Editing a nanobody against a DUF3617 family protein

The target was a DUF3617 family protein from Novosphingobium.

Target sequence: MFFPLFLALAAPAAEVVPEDRMRLEGRCTYNQEVLKHRDDTVLAQCDAVALDDRENDTASIAFDLRSWDVTMLRFQGKMTGPDTMTVRQLTLRNGTRDEATGSCRIFRVEGRVSVVSCLATIRGRAYAANIDVSHNQN

Starting nanobody, numbered sequentially along the chain: QVQLVESGGGLVQSGDSLRLSCTASGRTIDDFRMGWYRQAPGKRRELVADIIKSYFIMYADSVKGRFTISRDNTKDTVYLQMNSLKPEDTAVYYCNADDLRTGVNYWGKGTQVTVSS

This is the structural model for those sequences.
């Protein structure tokens, strides 16, 4: 039985998945200063974040709780810098989508995403998510 | 138009403290996400800390526990208290303001921090 040794193949390097889509695992965490405001700021639980910045499409940063297969908060808007998204819309856990004002920022350590931090406001109520990204990601 | 002016940089020794200030003119900073970035020679500009409102505060891992960001909206000023400085903190530090209403982003000209061994 002979099988070709094409395994060292010309990997289709030209068929790279767009780098504008990422999914990272971690844990939503909040320091004590932020926790003091949990009565007036909704702090999302999460264990994953999906970053999606397609071409001329609205950019999206979604914070998921994978054990429940649910998106806790989805921030949508426009990238206004390489690691900054201005938020225009927020989708809540129940699927409700509203206009929002806010910002997301991406923190990097030596090029790797280490934290994704978002806050946005709908009619005076604040919604926040901060994920510490796990080190063992791709 | 908003202008940001940083101050408080300088030459210090390892273990020292510095306090950076960034004062905005042209508009109040109430509706801005304020941040500090730094850039060492030959490296990418990196986000060090940011703050939305008076309480939603995030830090880069390399500075957690040593640096503290704060803001005084009555003076339209954001601060970066830098303790236990290390040579690897040597960089130009830039203030950034992101207008939450319009998405317009403003940068200061930067202030040099140099930490010698």
């Amino acid at each position: 039985m002979f099988f070709p040794l094409f395994l060292a193949l010309a990997a289709p390097a030209a068929e790279v998945v767009p780098e504008d889509r990422m999914r990272l695992e971690g844990r939503c965490t909040y320091n004590q200063e932020v926790l003091k405001h949990r009565d007036d700021t909704v702090l999302a639980q999460c264990d994953a974040v999906a970053l999606d910045d397609r071409e001329n499409d609205t950019a999206s940063i979604a914070f998921d709780l994978r054990s429940w297969d649910v998106t806790m908060l989805r921030f949508q808007g426009k990238m206004t810098g390489p690691d900054t998204m201005t938020v225009r819309q927020l989708t809540l856990r129940n699927g409700t989508r509203d206009e929002a004002t806010g910002s997301c920022r991406i923190f990097r350590v030596e090029g790797r995403v280490s934290v994704v931090s978002c806050l946005a406001t709908i009619r005076g109520r604040a919604y926040a998510a901060n994920i510490d990204v796990s080190h063992n990601q791709n | 138009q908003v202008q940001l002016v940083e101050s408080g940089g300088g030459l210090v020794q390892s273990g020292d403290s510095l306090r950076l200030s960034c004062t905005a003119s042209g508009r109040t900073i109430d509706d801005f996400r304020m941040g500090w970035y730094r850039q060492a020679p030959g490296k990418r500009r990196e986000l060090v800390a940011d703050i939305i409102k008076s309480y939603f505060i995030m830090y880069a891992d390399s500075v957690k526990g040593r640096f503290t960001i704060s803001r005084d909206n009555t003076k339209d000023t954001v601060y970066l208290q830098m303790n236990s400085l290390k040579p690897e903190d040597t960089a130009v530090y830039y203030c950034n303001a992101d207008d939450l209403r319009t998405g317009v982003n403003y940068w200061g000209k930067g202030t040099q921090v140099t930490v010698s061994s």

All structures and binding outcomes described here were computed rather than measured.

1. The edit Y55→H replaced a CDR2 tyrosine that rested against target H37 and hydrogen-bonded to target T41. Owing to this edit, the predicted complex weakened greatly. The variant could not be placed on the target with confidence, so its contacts were unknown. Histidine may have been too small or too polar for this site. The starting sequence remained the working design.

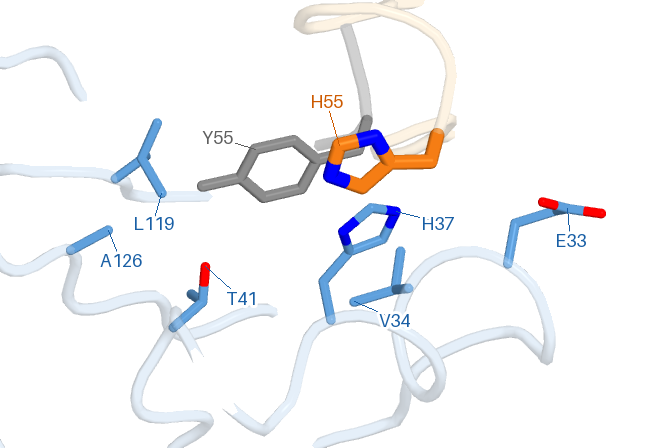
Y55→H, with the old side chain in gray, the new one in orange, and target residues including H37, T41 and L119 in blue. These views use one predicted model apiece and draw its polar contacts as dashes; the text counts only contacts that most of the models share.

2. M58→N changed a CDR2 methionine that lay against target F107 and N130. When it was modeled, the complex was destabilized. The asparagine still touched F107 and formed hydrogen bonds to target S117 and N130, but these perhaps did not repay the cost of stripping water from an amide beside an aromatic ring. M58 was retained.

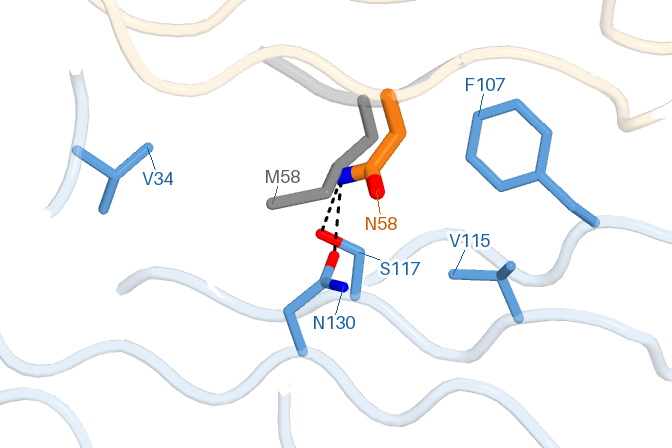
M58→N beside target F107, V115, S117 and N130.

3. D50→N neutralized a CDR2 aspartate that formed a salt bridge with target R105 and contacted target F107. If this edit was introduced, binding was expected to weaken sharply. No reliable pose emerged. Asparagine is nearly the same size as aspartate, which suggested that the charge pairing with R105 was important. D50 stayed.

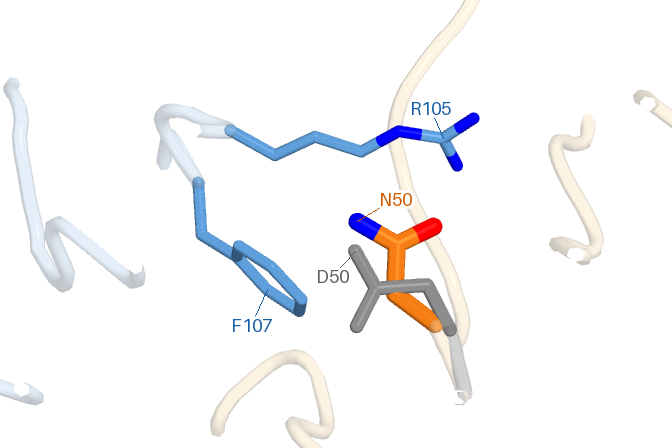
D50→N, laid onto the earlier design's pose, with target R105 and F107.

4. N96→S shortened a CDR3 residue that hydrogen-bonded to target R105. With this edit, the predicted complex held about as well as before. The serine made no lasting target contact and binder D98 lost its hydrogen bond to target S103, while binder M58 gained contact with target V115. Either the two bonds contributed little or the new packing offset them. The edit was not carried forward.

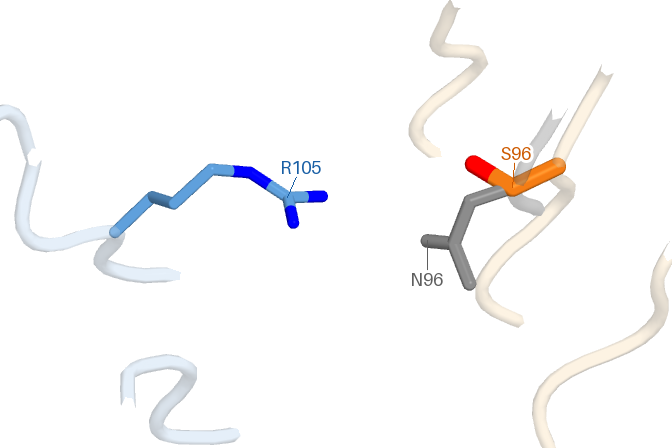
N96→S beside target R105.

5. G35→A added a methyl group to a CDR1 glycine that only grazed target R105. When it was modeled, the complex was stabilized. The alanine had no steady contact of its own, but binder M58 reached target V115 and binder L100 gained a backbone hydrogen bond to target R88, while the bond from binder D98 to target S103 was lost. The benefit was probably indirect, perhaps from a stiffer backbone or better packing within the nanobody. A35 entered the working design.

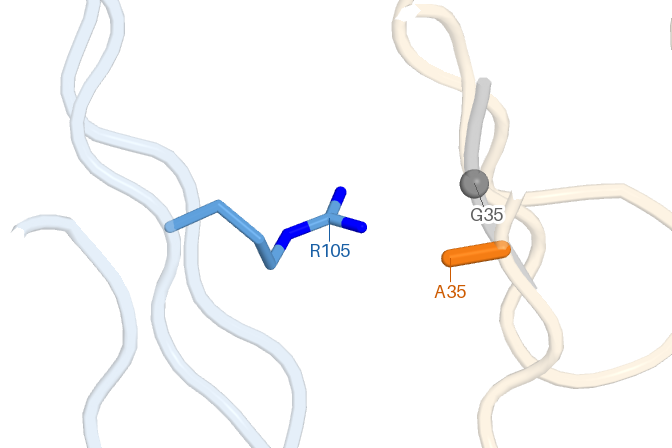
G35→A with target R105.

6. D50→E lengthened the binder's salt-bridge partner for target R105 by one methylene. Owing to this edit, the predicted complex became much weaker, and no binding arrangement could be assigned confidently. Together with step 3, this suggested that the site needed both a negative charge and the short reach of aspartate. The edit was discarded.

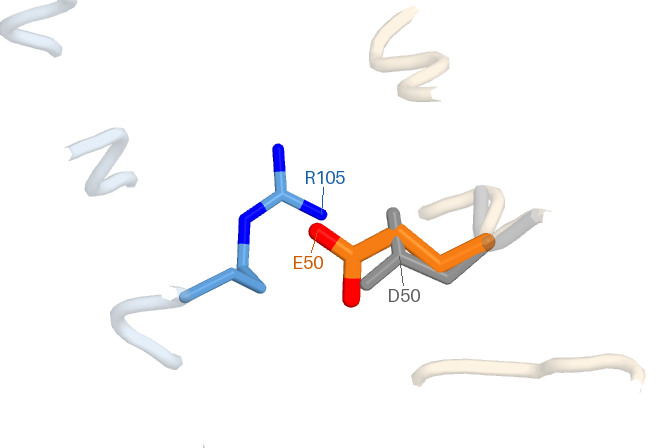
D50→E, laid onto the earlier design's pose, with target R105.

7. Y55→N put a small amide in place of the CDR2 ring that met target H37 and hydrogen-bonded to target T41. When it was modeled, the complex was strongly destabilized. There was no dependable pose to inspect. Both asparagine and histidine can form hydrogen bonds, so that ability apparently could not substitute for tyrosine's broad, largely nonpolar ring. Y55 remained.

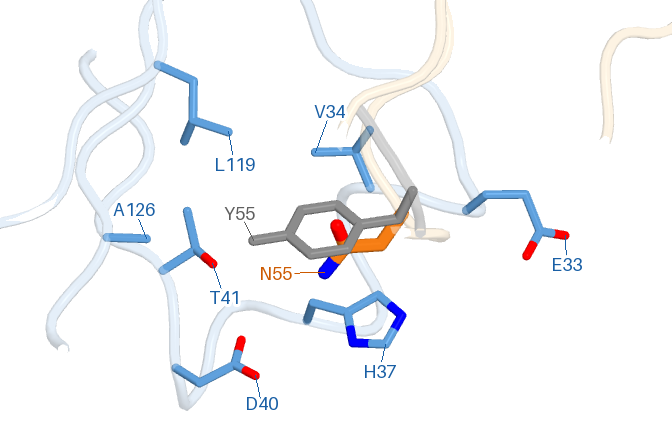
Y55→N among target V34, H37, D40, T41 and L119.

8. L100→F enlarged a CDR3 leucine that touched target G102 and made a backbone hydrogen bond to target R88. If this edit was introduced, binding was predicted to fall steeply. The phenylalanine contacted target T101 and G102 but lost the R88 bond. Binder D50 gained contact with target F107, whereas binder F56 and M58 parted from target R105 and V115, respectively. The bulkier ring may have shifted the way the nanobody sat. L100 was kept.

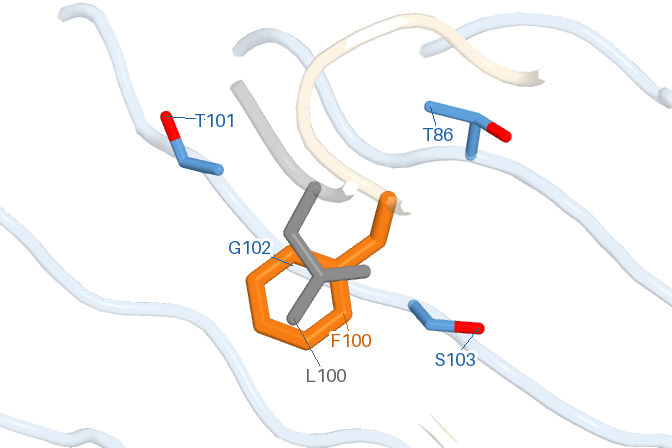
L100→F near target T86, T101, G102 and S103.

9. K53→T replaced a CDR2 lysine that brushed target L119, T121 and A126. Owing to this edit, the predicted complex weakened. The threonine kept only a glancing contact with L119. Such light contacts did not clearly explain the loss, and the working design retained K53.

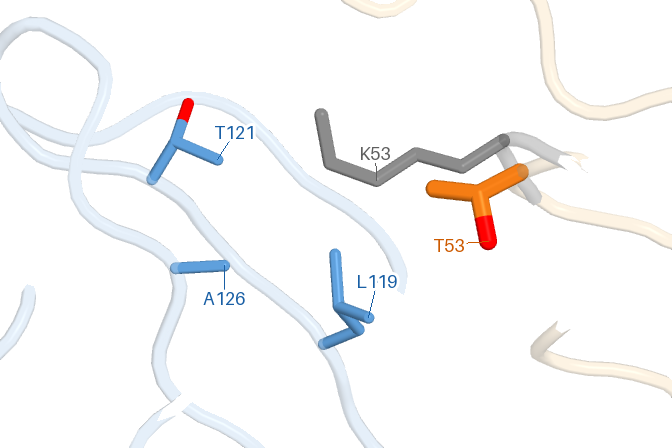
K53→T with target L119, T121 and A126.

10. R33→S removed a CDR1 arginine whose positive charge sat close to that of target R105. When it was modeled, the complex was stabilized. The serine made two hydrogen bonds to R105, one of them a backbone bond, and binder N96 also bonded to R105. Binder D50 and I52 gained contact with target F107 and S103, respectively. In exchange, binder I52 and F56 left R105, and binder T102 lost a backbone bond to target R88. Replacing charge repulsion with hydrogen bonding probably outweighed these losses. S33 joined A35 in the working design.

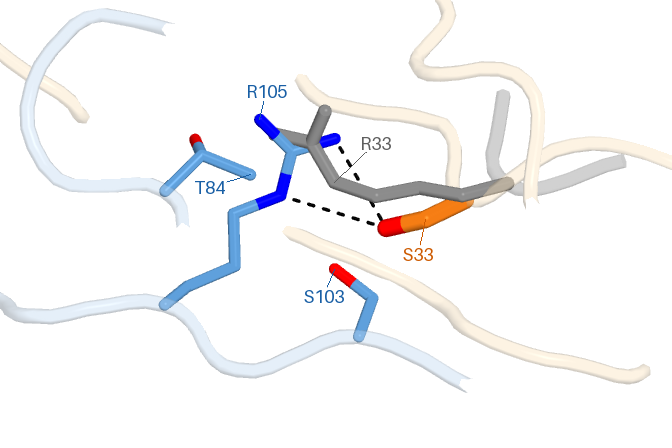
R33→S beside target T84, S103 and R105.

11. M58→T shortened the CDR2 methionine, which by then lay against target F107, V115, S117 and N130. If this edit was introduced, binding was expected to improve. The threonine gave up N130, kept the other three contacts and hydrogen-bonded to S117. Asparagine had also bonded to S117 in step 2, in an earlier design, so that bond alone was an unlikely explanation. Threonine's pairing of a hydroxyl with a nonpolar methyl probably suited this mixed surface better. T58 was carried forward.

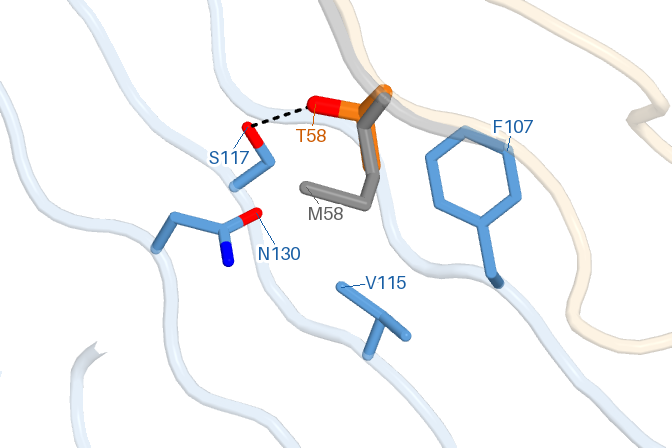
M58→T beside target F107, V115, S117 and N130.

12. F56→T removed a CDR2 ring that nestled among target V34, S117, C118, L119, A128 and N130. Owing to this edit, the predicted complex weakened greatly. The threonine reached only L119, and binder Y55 and D98 lost their hydrogen bonds to the target. New contacts from binder A35, S54 and Y55 apparently could not make up for leaving this largely hydrophobic patch underfilled. F56 stayed.

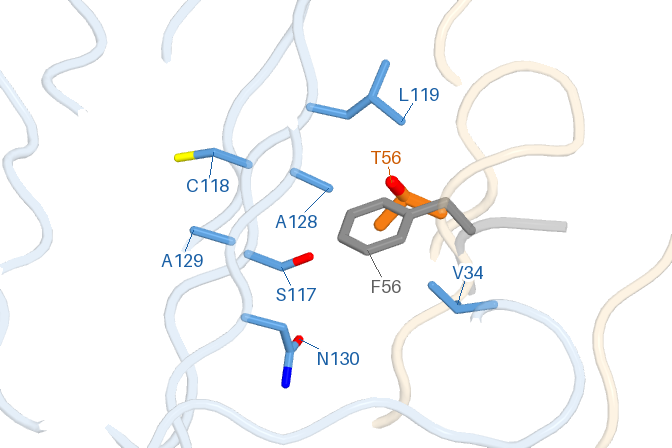
F56→T among target V34, S117, C118, L119, A128 and N130.

13. R101→L replaced a CDR3 arginine that had no persistent contact with the target. When it was modeled, the complex was essentially unaffected. The leucine gained a backbone hydrogen bond to target R88, while binder D98 lost its bond to target S103. Neither side chain appeared to contribute much to the interface, and the working design was left unchanged.

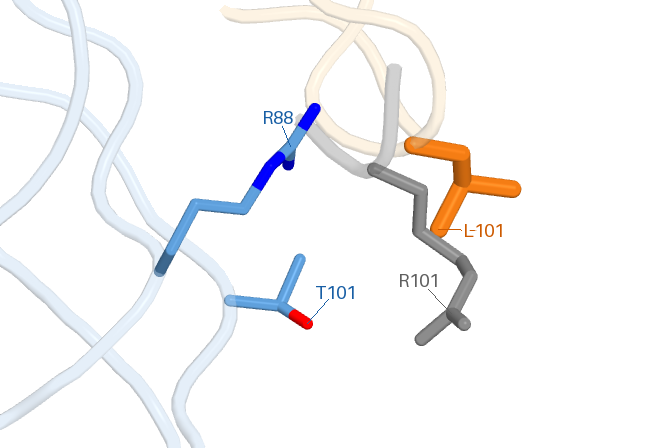
Binder R101→L near target R88 and T101.

14. S33→D put a negative charge at the CDR1 position that hydrogen-bonded to target R105. If this edit was introduced, binding was predicted to weaken severely. No trustworthy pose was found, leaving the cause uncertain. Binder D50 already paired with R105, and a second carboxylate may have repelled it or been costly to bury. Of the residues tried here, neutral serine fared better than either charged one, and it was retained.

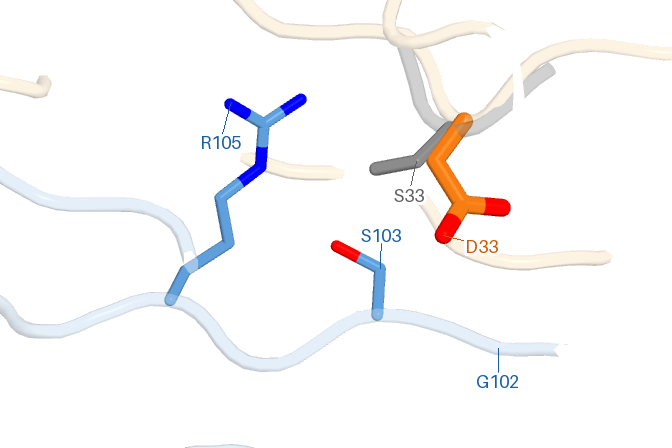
S33→D, laid onto the earlier design's pose, with target G102, S103 and R105.

15. Y55→F removed the hydroxyl from the CDR2 tyrosine, which touched target H37 and T41 and hydrogen-bonded to the latter. With this edit, the predicted complex stayed about as stable as before. The phenylalanine rested on target H37 and L119 without the T41 bond, and binder D98 lost its bond to target S103. Set beside steps 1 and 7, this implied that the six-membered aromatic ring mattered more than the hydroxyl. The working design kept Y55.

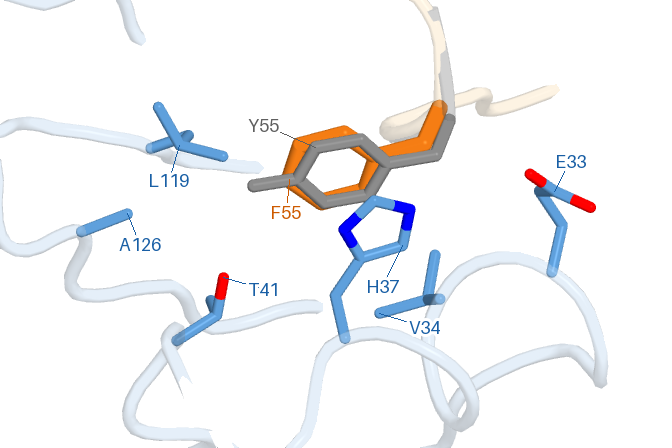
Y55→F near target H37, T41 and L119.

16. A35→E placed a longer, acidic side chain at a CDR1 position that only skimmed target R105. When it was modeled, the complex was strongly destabilized. The glutamate did form a salt bridge with R105, as did binder D98, and binder T102 regained its backbone bond to target R88. However, R105 lost its backbone bond with binder S33 and its bond with binder N96, and binder I52 left target S103. The added bulk and charge probably disrupted a network that had comfortably accommodated alanine. A35 was kept.

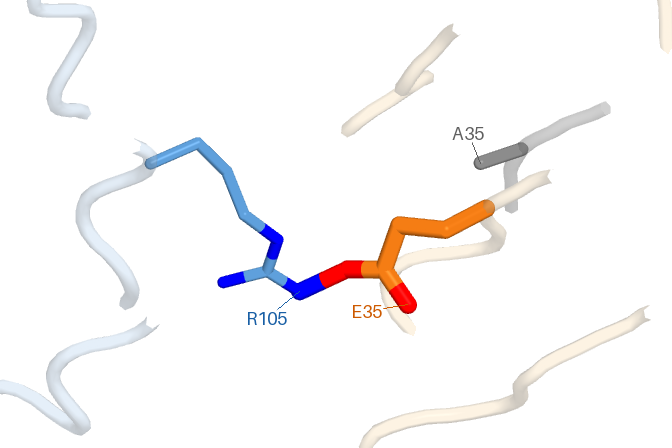
A35→E beside target R105.

17. F56→L substituted a smaller hydrophobic side chain for the CDR2 ring that contacted target V34, S117, C118, L119, A128 and N130. If this edit was introduced, binding was expected to be far weaker. The leucine held the nonpolar contacts but no longer reached S117 or N130, although binder T58 gained a hydrogen bond to N130. Along with step 12, this suggested that the site needed the size and flat face of the ring, beyond hydrophobicity alone. The edit was discarded.

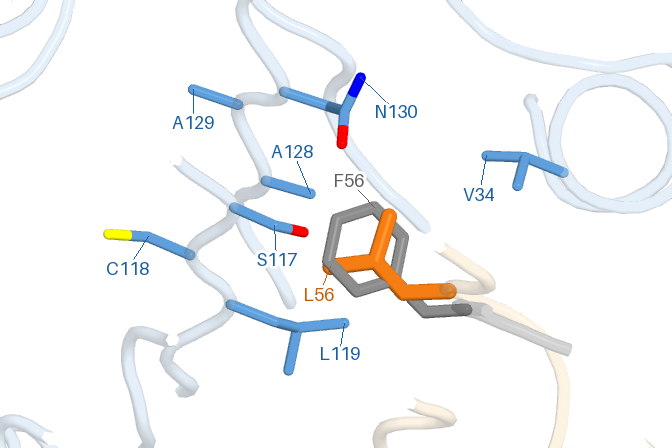
F56→L among target V34, S117, C118, L119, A128 and N130.

The best design carried R33→S, G35→A and M58→T. It had a confidently modeled interface and was predicted to bind far better than the starting nanobody.

Final sequence: QVQLVESGGGLVQSGDSLRLSCTASGRTIDDFSMAWYRQAPGKRRELVADIIKSYFITYADSVKGRFTISRDNTKDTVYLQMNSLKPEDTAVYYCNADDLRTGVNYWGKGTQVTVSS

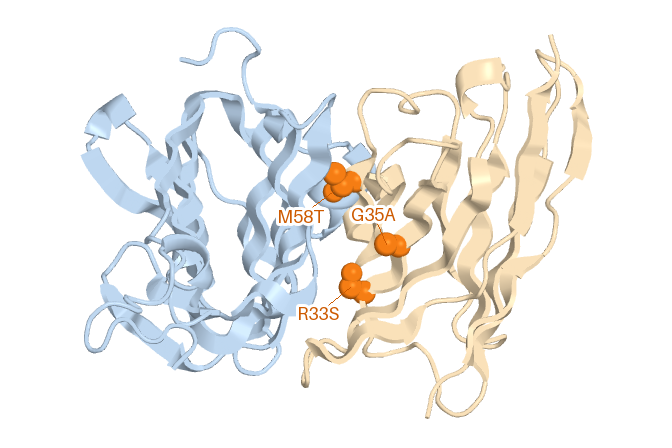
The whole final complex, with the target in pale blue, the binder in pale orange and the side chains that differ from the start as orange spheres.

The predictions favored an interface carried largely by CDR2. Around target R105, they favored aspartate at binder position 50 for the salt bridge, a small neutral hydrogen-bonding residue at 33 and alanine at 35. They also favored a six-membered aromatic ring at binder position 55 against target H37, phenylalanine at 56 on the patch around target L119 and A128, and threonine at 58 across target F107, V115 and S117. Binder L100, against target G102 and S103, was preferred to phenylalanine, and binder K53 to threonine, while binder positions 96 and 101 tolerated the edits tried. The changes to avoid, by these predictions, were shrinking either aromatic ring, neutralizing or lengthening D50, and placing further charge of either sign beside target R105, even where it formed a new salt bridge.